The target was the secretion system C-terminal sorting domain-containing protein of Dyadobacter sp. 50-39, in a sequence that may represent just one of its domains. The site of interest was made of strands and neighbouring loops.

Target sequence: MCSFLGSVSAVVSGNGSGCQSQADIEHACGTLPVKLVSFTATSESNTTLVAWLTAEERNSAVFEIEHSVTGRAWQKVGETAARGESNDPASYQWIHRNPAGGMNYYRLKMIDLDGTFTYSKIENLEFKIGLLSAGIVYPNPVCDKIHIDSNREIVSLKIVDLQGRTVYETSRLSRDGISVDRIAAGAYQIQMITKTGTVHTDRIIIF

Starting minibinder, 78 residues long: DSNLSYHEKKRMVKLSPQRFVRIMEQALEIADDPDEIRELMYMIEFYYEHKEESGDASEDEFRLLREMLERVRERLSQ

This is the structural model for those sequences.
Amino acid sequence: MCSFLGSVSAVVSGNGSGCQSQADIEHACGTLPVKLVSFTATSESNTTLVAWLTAEERNSAVFEIEHSVTGRAWQKVGETAARGESNDPASYQWIHRNPAGGMNYYRLKMIDLDGTFTYSKIENLEFKIGLLSAGIVYPNPVCDKIHIDSNREIVSLKIVDLQGRTVYETSRLSRDGISVDRIAAGAYQIQMITKTGTVHTDRIIIF
Amino acid sequence: DSNLSYHEKKRMVKLSPQRFVRIMEQALEIADDPDEIRELMYMIEFYYEHKEESGDASEDEFRLLREMLERVRERLSQ
Repeated sequence: MCSFLGSVSAVVSGNGSGCQSQADIEHACGTLPVKLVSFTATSESNTTLVAWLTAEERNSAVFEIEHSVTGRAWQKVGETAARGESNDPASYQWIHRNPAGGMNYYRLKMIDLDGTFTYSKIENLEFKIGLLSAGIVYPNPVCDKIHIDSNREIVSLKIVDLQGRTVYETSRLSRDGISVDRIAAGAYQIQMITKTGTVHTDRIIIF
Repeated sequence: DSNLSYHEKKRMVKLSPQRFVRIMEQALEIADDPDEIRELMYMIEFYYEHKEESGDASEDEFRLLREMLERVRERLSQ
């Protein structure tokens, strides 16, 4: 019961002896953990702004931000310290600087000091894949040279056809761009690895 | 009105109609944003008009292009 309703306090209704205080509810369910008012994930440029608001916090330790591209397999991508004890509302923000192309799912894992936890609802948003996708690679479509956004610190890339075959790869990126002259016209997936090991995937059209 | 440069337009129109349609269908399969679909529509329109002016396509190839363009326009009206 307590773990299903992130922003809703567990309320026990009954024919009890007449004490229905917040303290009685807390004893019946343990302490009421984080009282989550809202949890959102919104796009800002090519990042996700993850934001949440608590009404009050009891015994809270940390919020972990979990991310998935499928909605089933989750990975921790960040964390923010909680307040422990607070009767006042609190606003939190965390930025996912390199979300995946396509669907992105986010949830909070709200961990208490004793190690127990609950999950928020799942928020999702989609970053476009394809022609008007964010500017890691350009131009798209491309007929001559692919250029890589230098702000993303890409150190290697691989171009893969729709059958999964690699048609080009390099670990040495030139400021002059990557010639596509020897790659057949078609639609391709481009896989890029950053300096920190993060993998970005995008789609390109070669003419 | 496509966002393609003159250089890219020249390369695009050198593709055979069969190859062009295959590439556009691949791109349409993954496109889900109206702006992306609209850009693809403009590319198809430009290609069609160029082939119509040059006469460098068969009636079957023009039919294939028109059918693709109808599907794209239908997607944009949703």

All structures and all effects on binding described here were computed by a predictive model, and none was measured in a laboratory. In each round, a script introduced one or more mutations into the best design so far, called the parent.

It was I23V that opened the series, and predicted binding improved. The starting design could not be placed reliably on the target, whereas the variant settled with V23, in binder helix 2, against target A185, G186 and F207. Valine keeps the branched, nonpolar character of isoleucine with one carbon fewer, which may have let the helix approach the target backbone more closely. This variant became the parent.

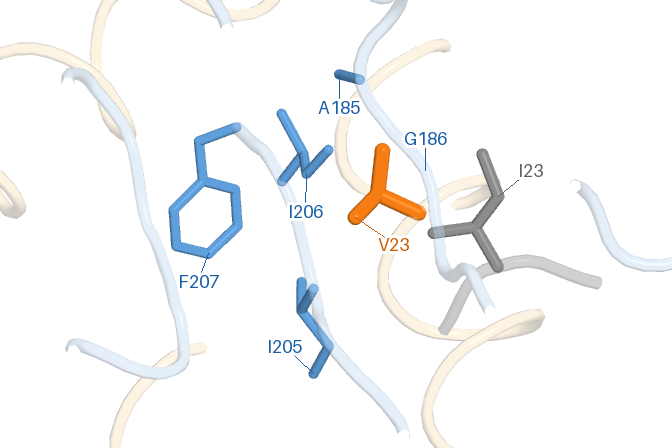
I23V, with the old side chain in gray, the new one in orange, and target residues including A185, G186 and F207 in blue. Throughout, dashed lines are the polar contacts of just the one model drawn; the text follows the consensus of the predictions, so the two can differ.

Variant I30L had a predicted affinity similar to the parent's. Both residues, in helix 2, rested against target R203 and formed a backbone hydrogen bond with it. Leucine also reached target L162 and A187, and the binder shifted, bringing its E8 against target V142 and its Q26 against target A187. The added contacts brought no evident benefit, and the parent was retained.

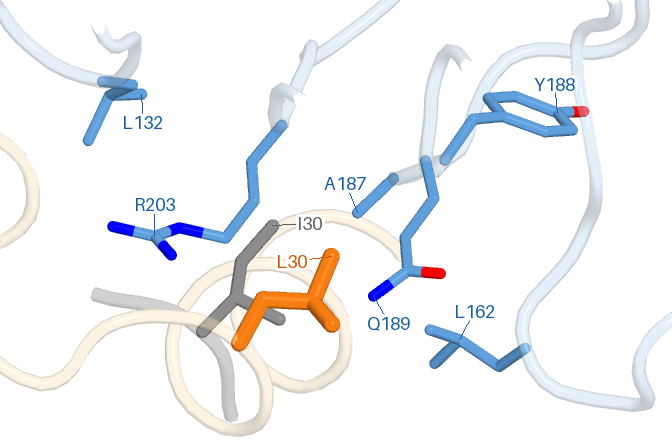
I30L beside target L162, A187, Y188 and R203.

Carrying D35E, the modelled complex appeared as stable as the parent's. This helix 3 position had no persistent contact with the target before or after, so lengthening the acidic side chain probably altered little. The mutation was not kept.

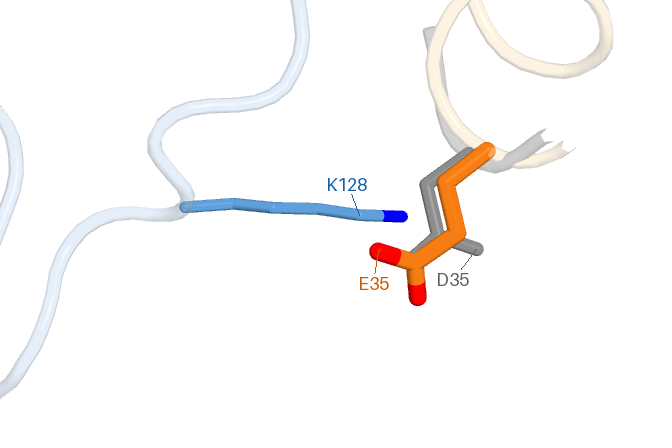
D35E, shown with target K128.

The next entry, V23L with D32L, was a large regression in predicted binding. In the parent, V23 had fitted against target A185, G186 and F207, while the loop residue D32 had grazed target R203. The variant had no dependable placement and was discarded. Since isoleucine at position 23 had also fared worse than valine, crowding there was a plausible cause, although the loss of an acid near the arginine could have contributed.

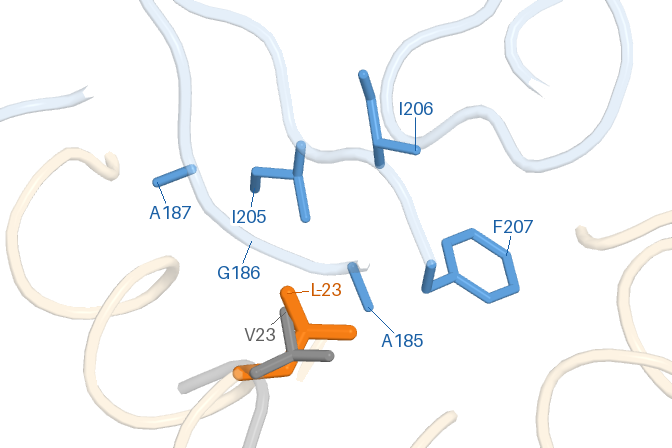
V23L beside target A185, G186 and F207.

According to the model, binding after M12F moved downward. M12, in helix 1, had lain against target F207, and with phenylalanine the binder's position became uncertain. A rigid ring may have been unable to fit where flexible methionine could. Methionine stayed.

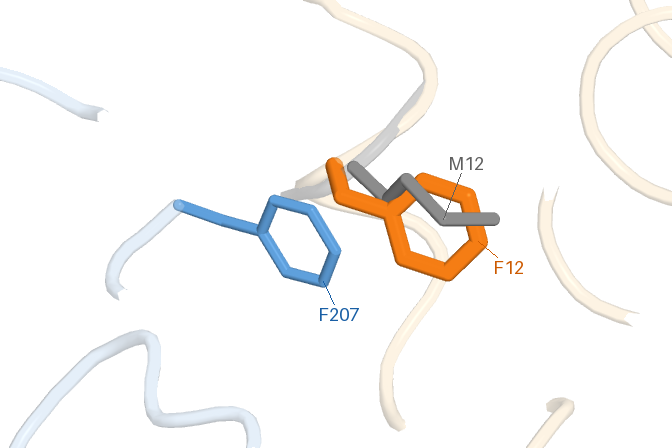
M12F overlaid on the parent's pose, with target F207.

It was the combination of E8S, Q26M, A27E and E39P that came next, and predicted binding worsened greatly. In helix 2, Q26 had touched target L162 and hydrogen-bonded to the backbone of target A187, while A27 had sat against target I205. E8 in helix 1 had only brushed the target, and E39 in helix 3 had made no lasting contact. Methionine could not replace the amide's hydrogen bond, glutamate put a charge at a nonpolar contact, and proline tends to break helices. Any of these might explain why no reliable complex emerged, and all four mutations were dropped.

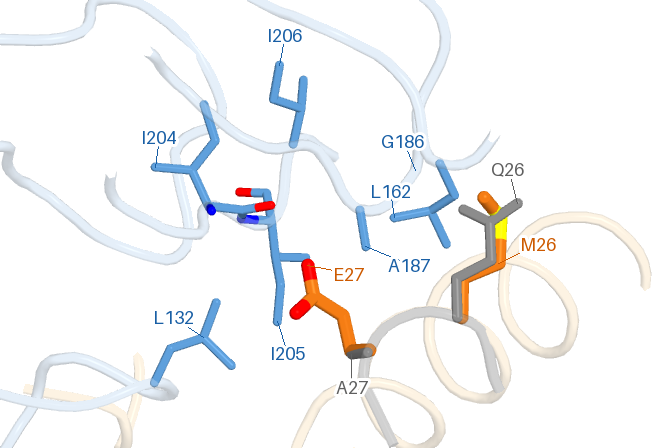
Q26M and A27E overlaid on the parent's pose, near target L162, A187 and I205.

The variant with E39Q and M43D had a much lower predicted affinity than the parent. Of these helix 3 residues, only M43 had made a steady contact, with target P141. Replacing it with a short, charged side chain that is costly to strip of water seemed the likelier reason that the binding mode became undefined, though neither mutation was tested alone. The parent stood.

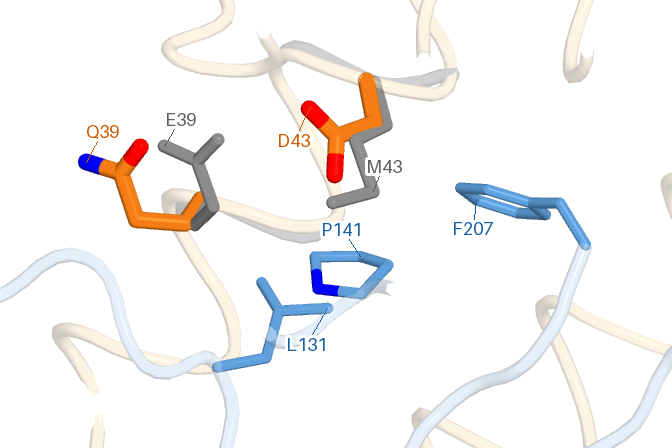
M43D and E39Q overlaid on the parent's pose, with target L131, P141 and F207.

With N3Y, the computed complex seemed about as stable as before. The asparagine, in a binder loop, had no regular partner, and tyrosine only skimmed target K128. The binder shifted so that its E8 met target V142 and hydrogen-bonded to the backbone of target C143, while its R11 lost a hydrogen bond to that same residue. These changes may have offset each other, and the mutation was set aside.

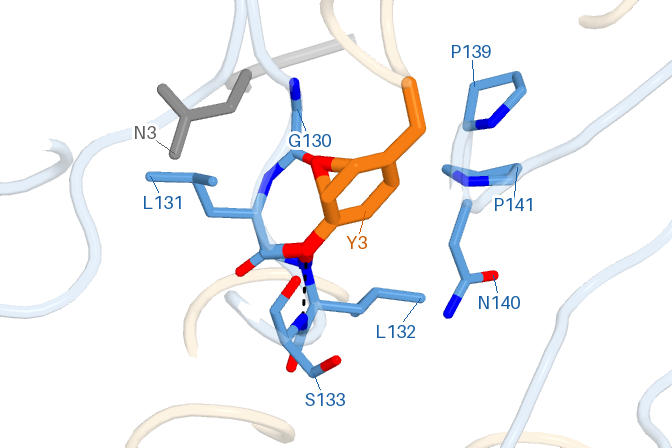
N3Y with the parent overlaid on the new pose, showing target G130, L131, L132 and P141.

The pairing of Q26L and A27D marked a steep predicted decline from the parent. No trustworthy placement remained, and the pair was rejected. As in the earlier round that changed both positions, the amide that bonded to target A187 was removed and an acid replaced the alanine facing target I205. Either an unsatisfied backbone group or a buried charge could have been responsible.

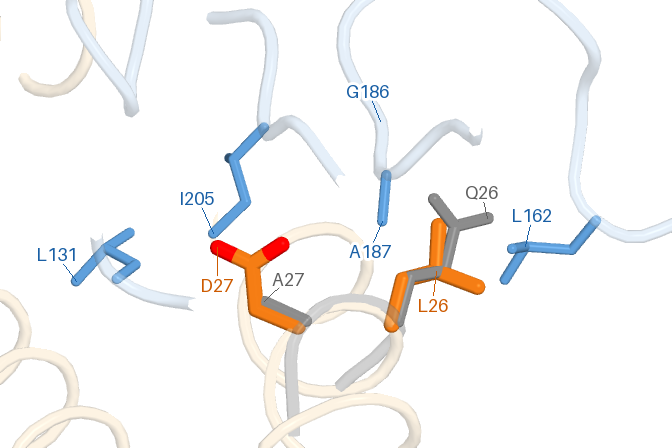
A27D and Q26L overlaid on the parent's pose, near target L162, A187 and I205.

In the model, binding after E8V moved upward. Glutamate had made only glancing contact with target P139, P141 and C143, whereas valine nestled against P141, C143 and F207. The binder also shifted, bringing its F20 onto target F207. A compact hydrophobic group in helix 1 apparently suited this nonpolar patch better than a carboxylate did. The variant became the parent.

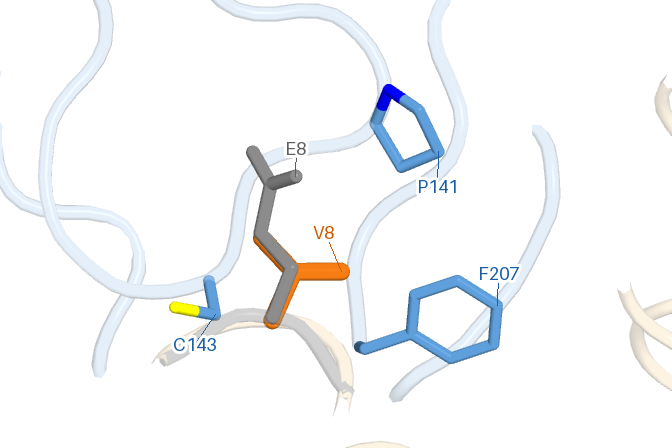
E8V with the parent overlaid on the new pose, beside target P141, C143 and F207.

It was N3Y that was then tried again, on the new parent, and predicted binding held. This time neither asparagine nor tyrosine kept any contact with the target, consistent with a peripheral position. The mutation was again left behind.

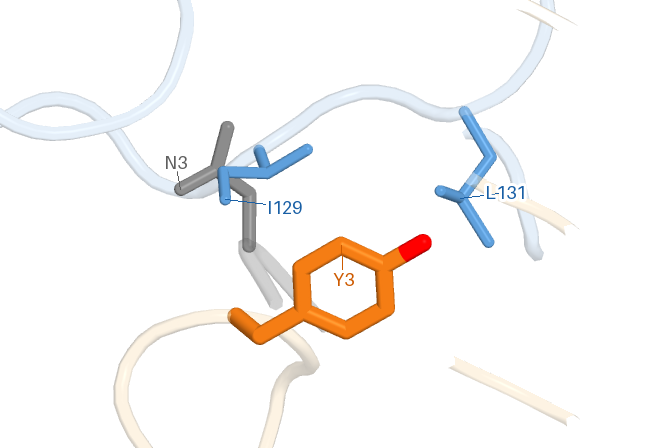
N3Y with the parent overlaid on the new pose, showing target I129 and L131.

The variant bearing L15M and F20Y was close to the parent in predicted affinity. At loop position 15, methionine preserved leucine's contact with target F207 but lost the one with A185. In helix 2, tyrosine lay against target F207 as phenylalanine had. Continued cover of that ring may explain why the pair was tolerated, but it was not adopted.

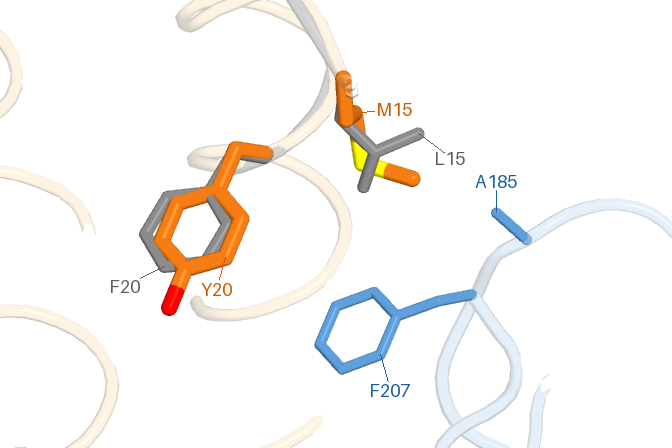
L15M and F20Y with the parent overlaid on the new pose, beside target A185 and F207.

Carrying D32Q and E45R, the modelled complex appeared more stable than the parent's. D32 had been lying against target K128, whereas glutamine lay against target R203, and binder I30 gained a contact with target A187. Position 45, in helix 3, had no steady partner in either form. The contacts thus pointed toward Q32, but both mutations made the binder less negative, and their effects could not be separated. Both were carried forward.

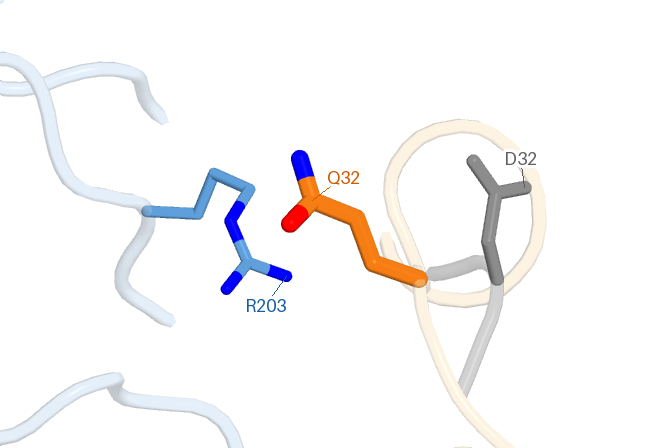
D32Q with the parent overlaid on the new pose, beside target R203.

The entry combining H7G, R11K, E29Q and I30L was a predicted improvement on the parent. In helix 1, position 7 still only grazed target C143. K11 kept the arginine's contacts with target C143 and F207 and its hydrogen bond to the C143 backbone, but lost the bond to F207. In helix 2, position 29 still brushed target L162, while L30 added target Y188 to the isoleucine's contacts. Because I30L alone had been neutral in an earlier parent, the contacts did not clearly explain the gain. All four mutations passed into the new parent.

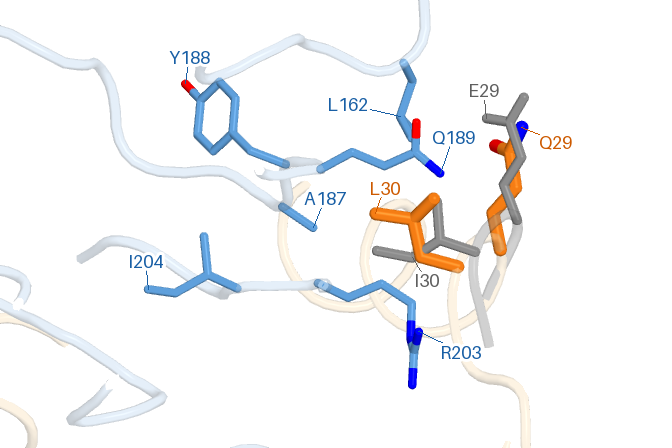
I30L and E29Q beside target L162, A187, Y188 and R203.

Computed binding after D1G moved neither up nor down. Neither residue at the binder's N-terminus engaged the target consistently, and the parent was retained.

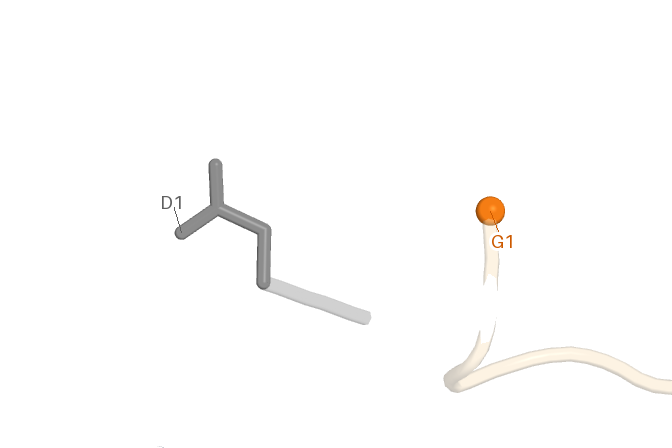
D1G with the parent overlaid on the new pose, with no target residue near enough to be drawn.

The best design overall therefore carried H7G, E8V, R11K, I23V, E29Q, I30L, D32Q and E45R. It had a confidently modelled interface and was predicted to bind far better than the starting design.

Final sequence: DSNLSYGVKKKMVKLSPQRFVRVMEQALQLAQDPDEIRELMYMIRFYYEHKEESGDASEDEFRLLREMLERVRERLSQ

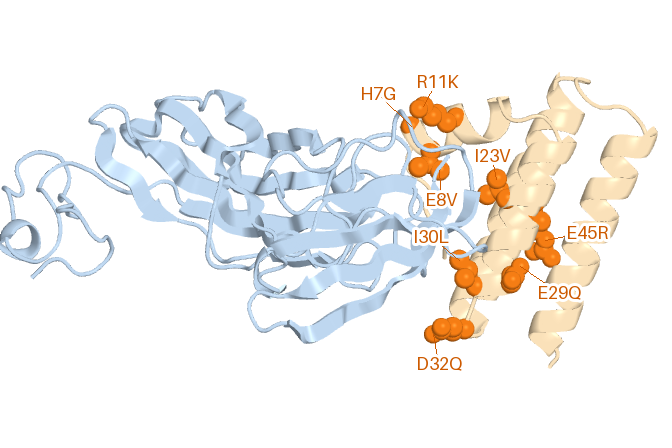
The final complex, with the target in pale blue, the binder in pale orange and the side chains that differ from the start as orange spheres.

The predictions favored a binder that surrounded target F207 with nonpolar side chains, here V8, M12, L15, F20, V23, M24 and M43, with L4, V8 and M43 covering target P141. The clearest preferences were for valine at binder position 23, facing target A185 and G186, and valine over glutamate at position 8. Alongside these, small A27 met target I205, and L30 lay against target L162, A187 and Y188. Polar groups completed the interface: binder K11 and Q26 hydrogen-bonded to the target backbone at C143 and A187, respectively, while target R203 formed hydrogen bonds with binder Q32 and the L30 backbone, and a salt bridge with binder E36.

The predictions disfavored phenylalanine at binder position 12 and larger residues than valine at 23. With less certainty, because the mutations came in groups, they also argued against acids at 27 or 43 and against replacing the Q26 amide with a nonpolar side chain. The substitutions at positions 1, 3 and 35, which made little or no contact, offered no predicted gain.